A nanobody against a glycerol dehydratase sequence

The target was a glycerol dehydratase sequence from Thermoanaerobacteraceae, possibly a single domain. Its site spanned a helix (N22 to E33), the following loop and strand (G36 to I41), and a stretch near the N-terminus (K8 to V10). All structures and effects on binding here were computed, and none was measured.

Target sequence: MSKDEIKKPVVLIYCDTIEGTNIYLKKICEGLEEEGVPFQIQQVEKVEDSVEVLAQNASRNSNLGIGIGVLKNGDCALLQRRLPPNLPIQTLRGEKYDPNLYRNIGINAARLAKNLPLVFA

Starting nanobody: QVQLQESGGGLVQAGDSLRLSCTTSGSTFGILAMGWFRQAPGEEREFGASISWTGSTNYADSVKGRFTISRDNAKNTVYLQMNSLKAEDTAVYYCAASETGYLRDPEYVDYWGQGTQVTVSS

In silico complex, binder last:
Amino acid sequence: MSKDEIKKPVVLIYCDTIEGTNIYLKKICEGLEEEGVPFQIQQVEKVEDSVEVLAQNASRNSNLGIGIGVLKNGDCALLQRRLPPNLPIQTLRGEKYDPNLYRNIGINAARLAKNLPLVFA
Amino acid sequence: QVQLQESGGGLVQAGDSLRLSCTTSGSTFGILAMGWFRQAPGEEREFGASISWTGSTNYADSVKGRFTISRDNAKNTVYLQMNSLKAEDTAVYYCAASETGYLRDPEYVDYWGQGTQVTVSS
């Protein structure tokens, strides 16, 4: 059964590999959990596009219209369904791991779902 | 498909402790939220405790401070340590799992165990 068919309202998080993105995913998920918003992680086969396109695809498949893309190099993006990938809400480049920045992505994804103002770390 | 198997239920006296275990089998363990719901006779199934795959815990007010949930990902097992048990804790305890990281609302539960009886006598 497809996850889209169960119609649970969640923020969707797409990644190229769950194991390779574990440290980023944990912090993003902590941010979503702190704000009390459900999420679901899916590994996407053959990620050939930018992290922004990955996040856009997640947002389009989310019943909340909110998507996060995460790559094993640490690149991360937050998008809403109606926005193109050149207008992400928030992006990170994975040059240096800062756990507070990944947590902040999760917080803001949840705040978008609740129509609350964003906060930046 | 994920399958859940509870163990550790039984009959105890008020004030005693009991530890429940739930072992998962199937394909997607490492990112599941895990938890426990309980159902007293004649009541609806209610949330008890949950633990996310990141280790964040949540408890119903009625058990907070007495119950502790933990997980061992290497063994695909979640535990519920129940201390200072009361007669009102008597219920069937159900292991629950969710792919959504959210396990407070039964609507978000994807997989249920068959339940284990806990009976607390006065």

Numbering ran sequentially along each chain, without an antibody scheme. Every replacement was in the nanobody, and target residues are marked as such.

Initially, I31 in CDR1 touched target I18. In CDR2, W53 lay between the target's helix and strand, while S52, T54 and S56 hydrogen-bonded to target E33. In CDR3, T100 made a backbone hydrogen bond with target F39, Y102 and Y108 met target P38, and D110 formed a salt bridge with target K8.

The first mutant, T54D with Y102K, ranked far lower than the start. It could not be placed reliably on the target. Aspartate would put a negative charge beside target E30 and E33, and lysine would remove the ring against target P38, so either could have been responsible.

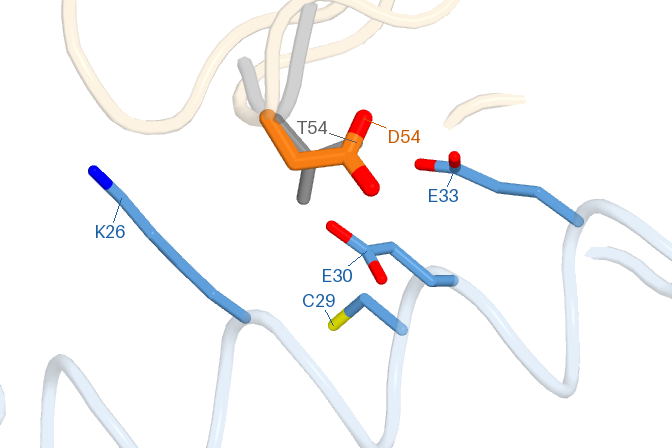
T54D, laid onto the earlier pose, near target K26, E30 and E33, with the old side chain gray, the new one orange and target residues blue. Throughout, dashed lines are the polar contacts of just the one model drawn; only those that persist from model to model count as bonds in the text.

Y108L with D110H, both in CDR3, was strongly disfavored by the calculation. Y108 had covered target K8, P9 and P38 and hydrogen-bonded to the P9 backbone. Leucine, lacking the ring and hydroxyl, kept only K8. Histidine gave up the salt bridge and just grazed target D4.

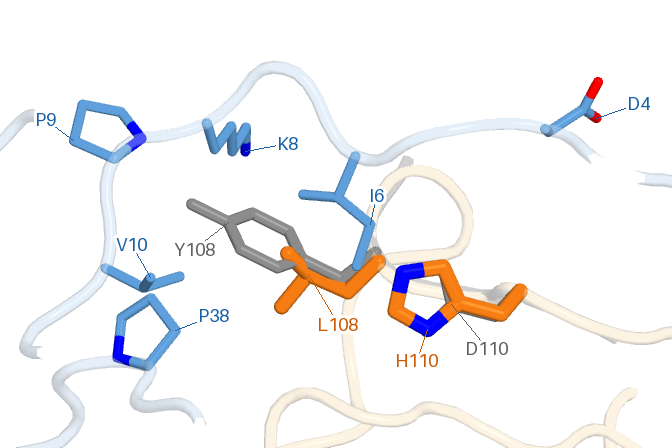
Y108L and D110H near target D4, K8, P9 and P38.

S56G with E99N ranked about level with the start. Glycine lost the hydrogen bond to target E33, suggesting that this bond was dispensable. Position 99 only skimmed target F39 and Q40, before and after.

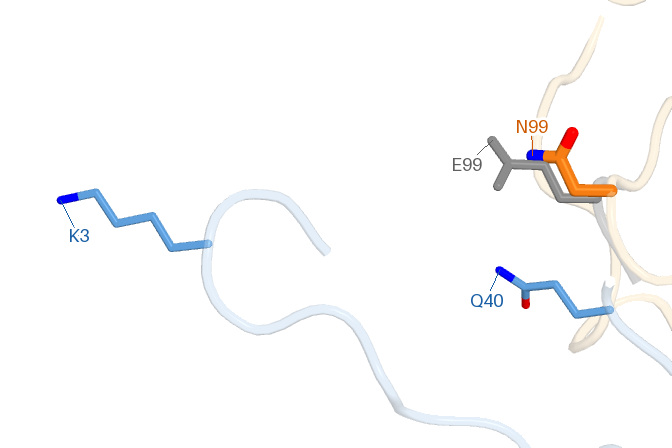
E99N near target K3 and Q40.

T54L, Y102N and V109L together came out behind in the prediction. L54 lay along the target helix but could not keep threonine's hydrogen bond to target E33, and S56 lost its bond too. N102 left target P38 for G36 and the V37 backbone, while position 109 stayed peripheral. The new contacts apparently did not repay the losses.

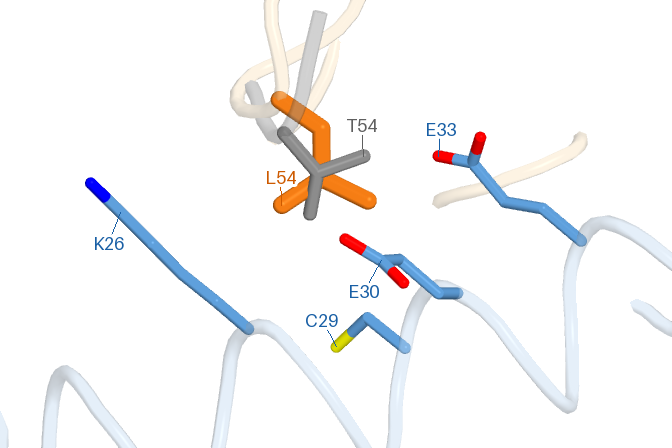
T54L near target K26, C29, E30 and E33.

A33S, S56G and E99Y together ranked higher, and this mutant became the best design so far. None of the new residues made substantial target contact, so the effect may have been indirect. The backbone bond with target F39 passed from T100 to G101, and T100 left target V10 to meet P38 and hydrogen-bond to Q40. The D110 salt bridge disappeared.

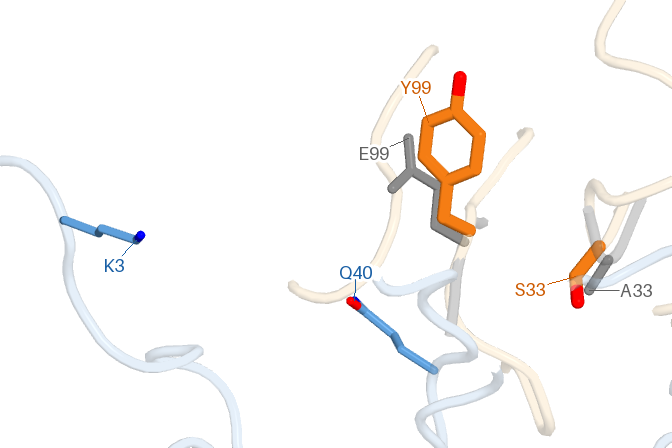
E99Y and A33S, with target K3 and Q40.

On that new background, G56V with Y102M was expected to hurt badly. Y102 had spread over target G36, V37 and P38, whereas methionine met only P38, and V56 found no lasting partner. The nanobody shifted toward target I18 and E19, and W53 lost target I41. A flat ring may suit this loop better than a flexible chain.

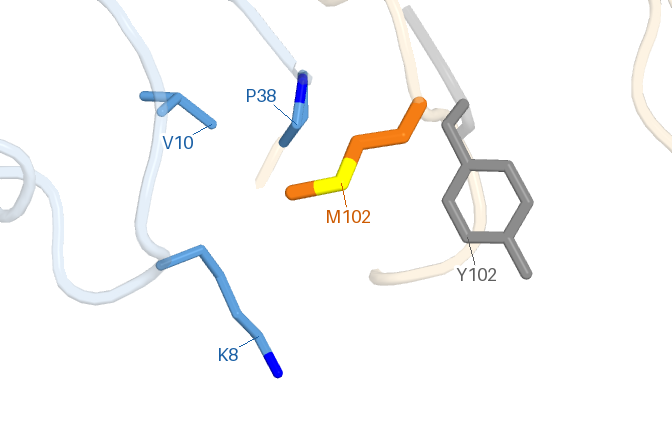
Y102M near target K8, V10 and P38, with the old binder laid onto the new pose.

F29S with T100V came out far ahead in the prediction and replaced the best design so far. Position 29, in CDR1, had no stable target contact in either form. Valine, shaped like threonine but nonpolar, gave up the hydrogen bond to target Q40 and nestled against V10, P38 and Q40. The nanobody's L32 also settled onto target F39, Q40 and I41. A better match to this largely nonpolar patch was a plausible cause, though neither replacement was tested alone.

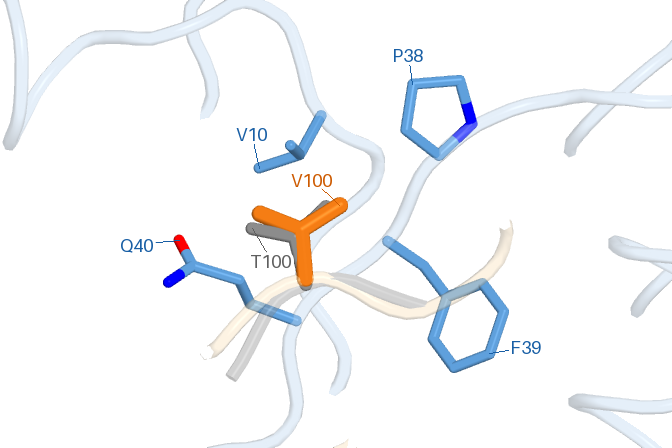
T100V near target V10, P38, F39 and Q40.

With those replacements carried forward, Y99R and D105R left the ranking essentially unchanged. R99 only brushed the target, now including E5, and position 105 stayed clear of it. The added positive charge found no firm partner.

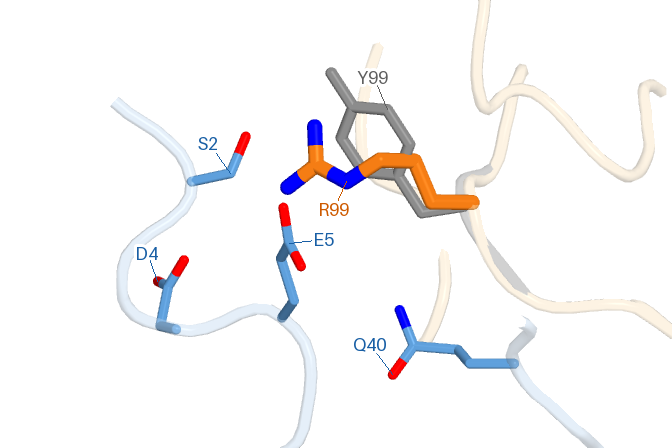
Y99R near target D4, E5 and Q40.

The calculation strongly disfavored L32I with G101A. Isoleucine, branched nearer the backbone, hardly reached the target strand that leucine had covered. A101 kept the backbone bond with target F39 and added contact there, but T54 lost target E30. Even a methyl group may have crowded the close pairing of backbones.

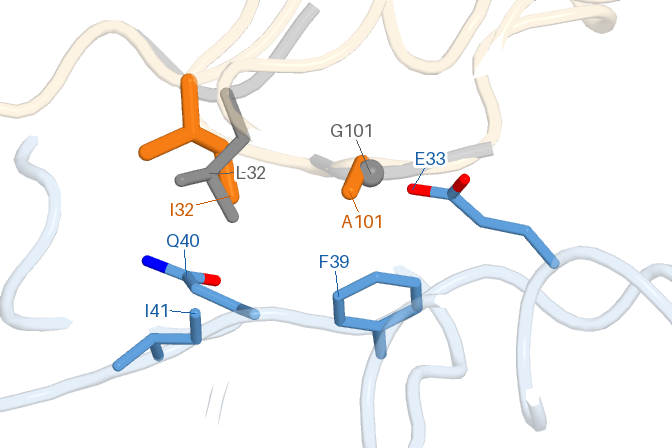
L32I and G101A near target F39, Q40 and I41.

The mutant with L32H, W53Y and Y99L ranked far below the best design so far. Of the target strand, H32 held only I41. Tryptophan had bridged target L25, K26, C29 and I41, while the smaller tyrosine lost L25 and K26 and picked up F39. L99 remained marginal, so poorer nonpolar coverage at 32 and 53 seemed the likelier cause.

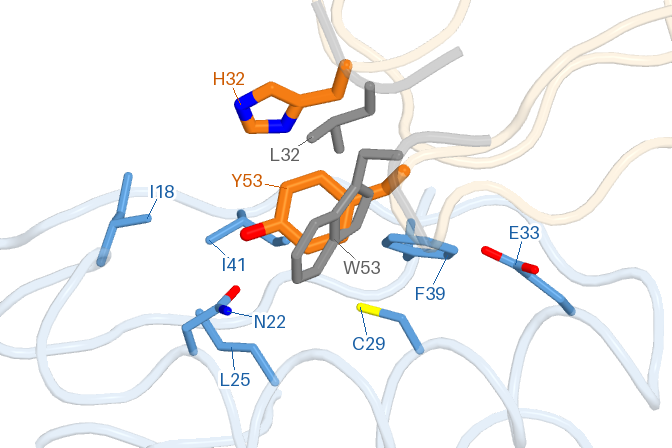
W53Y and L32H near target L25, C29, F39 and I41.

G56K, G101T and E107W together were expected to hurt greatly. K56 reached target E33, W107 met target P9, and T101 touched target F39 while keeping its backbone bond. The D110 salt bridge also returned. However, T54, Y102 and Y108 lost target K26, V37 and V10 respectively, as though the added bulk had unsettled the fit.

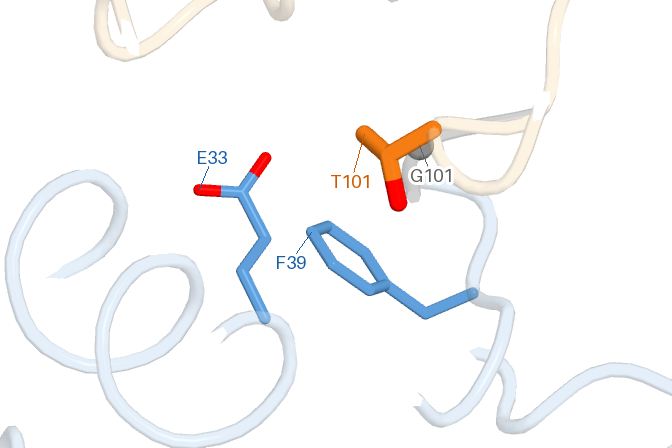
G101T near target E33 and F39.

G101N with Y108D fell far behind in the prediction. N101 added a hydrogen bond to the target F39 backbone, but its neighbors V100 and Y102 lost target P38 and G36. D108 formed a salt bridge with target K8 while abandoning P9, V10 and P38. Exposed polar bonds probably made a poor substitute for the ring's broad coverage.

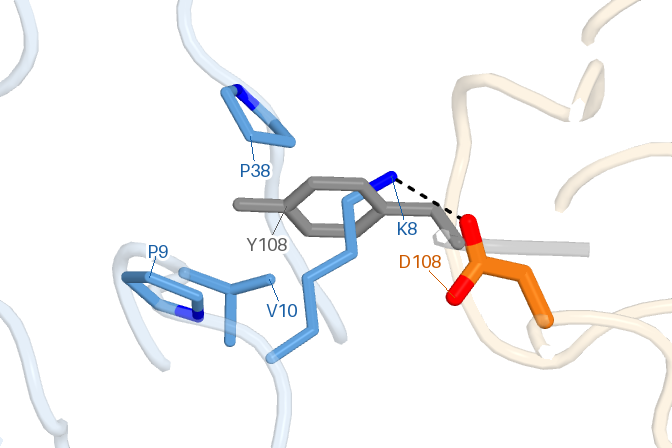
Y108D near target K8, P9, V10 and P38.

S52M, W53Y and T54Y, all in CDR2, ranked lower. Positions 52 and 54 both lost their hydrogen bonds to target E33. Y54 moved onto target L25, K26 and C29 and hydrogen-bonded to N22, while Y53 was left almost out of contact. One ring thus took over part of tryptophan's surface, but the hydroxyl bonds to the glutamate went unreplaced.

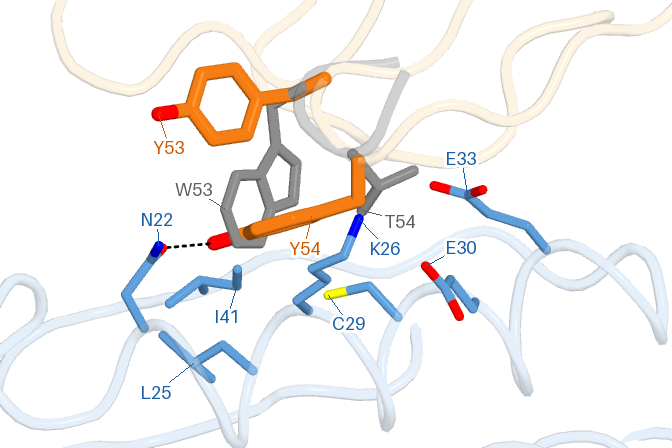
T54Y and W53Y near target N22, L25, C29 and E33.

Y102I with Y108I was heavily disfavored by the calculation. I102 touched the same target residues as tyrosine had (E33, G36, V37 and P38), whereas I108 retained only target K8. That pointed toward position 108, though contact with the same residues need not mean an equal fit at 102.

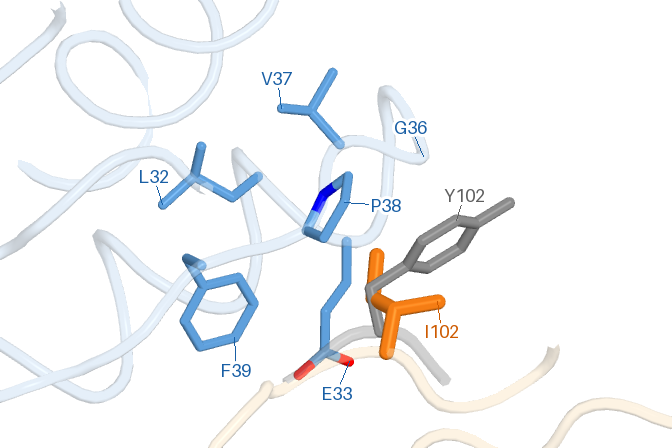
Y102I near target E33, G36, V37 and P38.

W53E, G56R and V100I together came out behind the best design so far in the prediction. E53 lost all of tryptophan's contacts, understandably for a charged group facing a largely nonpolar surface. R56 reached target E33 and E34, and I100 kept valine's partners, making position 53 the likeliest source of the decline.

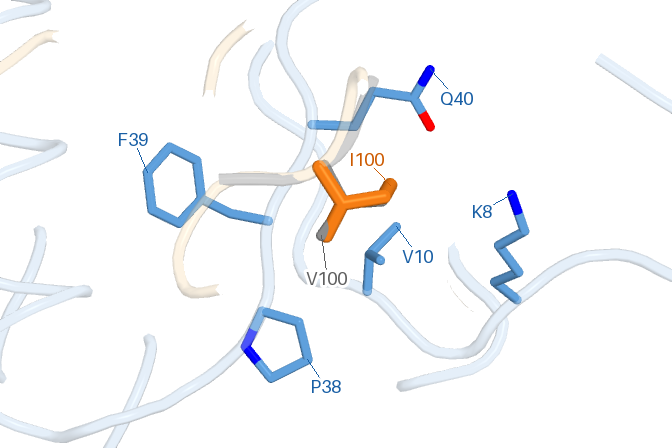
V100I near target V10, P38 and Q40.

S52T with Y108E ranked much lower. T52 preserved the hydrogen bond to target E33, but E108 kept only a backbone bond to target K8 in place of tyrosine's wide footprint. The D110 salt bridge reappeared, evidently without compensating.

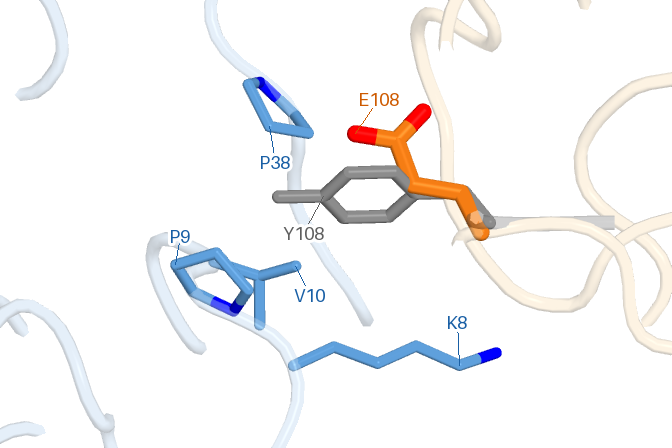
Y108E near target K8, P9, V10 and P38.

L32K, W53H and V100Y together were expected to hurt. K32 largely withdrew from the target strand, and the small H53 ring reached only target C29 and F39. Y100 traded target P38 for K8 and may have crowded Y108, which lost target P9 and V10.

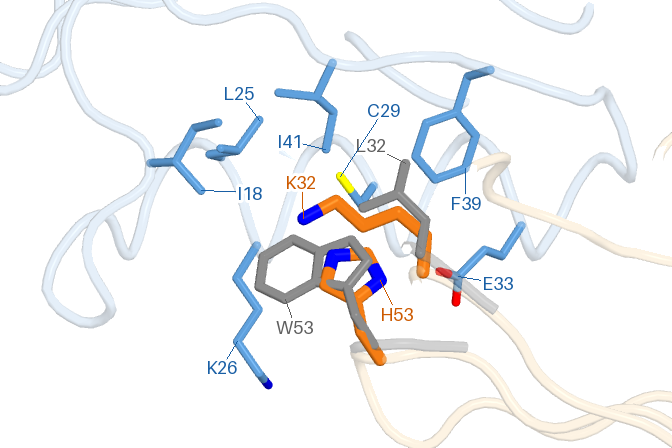
W53H and L32K near target L25, C29, F39 and I41.

S33A with Y99E, restoring the starting residues, made no clear difference to the ranking. Position 33 still had no lasting target contact, and E99 made a backbone hydrogen bond to target Q40. S33 and Y99 therefore seemed unnecessary in this background, leaving the earlier gain from their mutant unresolved.

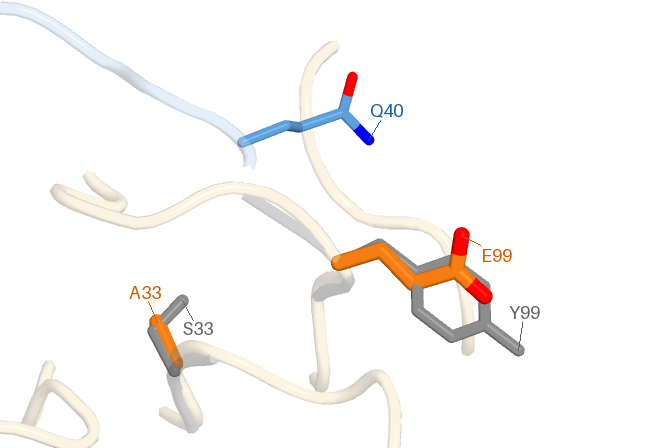
Y99E and S33A, with target Q40.

The best design overall carried F29S, A33S, S56G, E99Y and T100V. It ranked far higher than the start, and its interface was predicted with confidence.

Final nanobody: QVQLQESGGGLVQAGDSLRLSCTTSGSTSGILSMGWFRQAPGEEREFGASISWTGGTNYADSVKGRFTISRDNAKNTVYLQMNSLKAEDTAVYYCAASYVGYLRDPEYVDYWGQGTQVTVSS

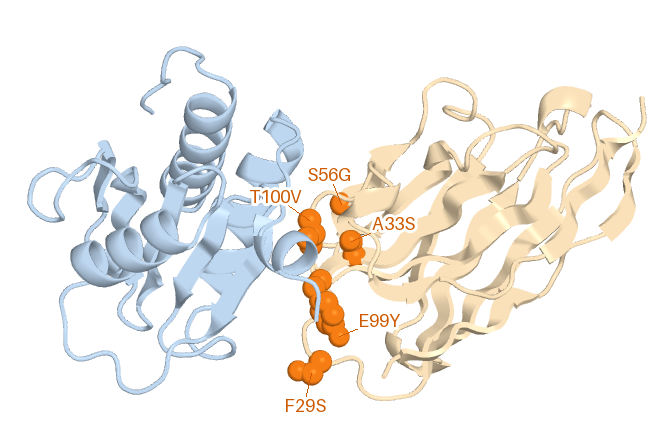
The final complex, with the target pale blue, the nanobody pale orange and side chains that differ from the start as orange spheres.

Although replacements were always tested in groups, the predictions favored a consistent arrangement. Along the target strand, they favored leucine at 32, a compact nonpolar residue such as valine at 100, and glycine at 101 pairing with the target F39 backbone. At the helix, they favored tryptophan at 53 reaching across to target I41, flanked by small hydroxyl-bearing residues at 52 and 54 bonded to target E33. Tyrosines at 102 and 108 covered the target's G36 to P38 loop and K8 to V10 stretch, while positions 33, 99 and 105 appeared tolerant.

The predictions disfavored mutants that shrank the ring at 53, removed those at 102 or 108, put a side chain at 101, or replaced L32 or T54. A salt bridge to target K8 never made up for lost nonpolar contact in these calculations.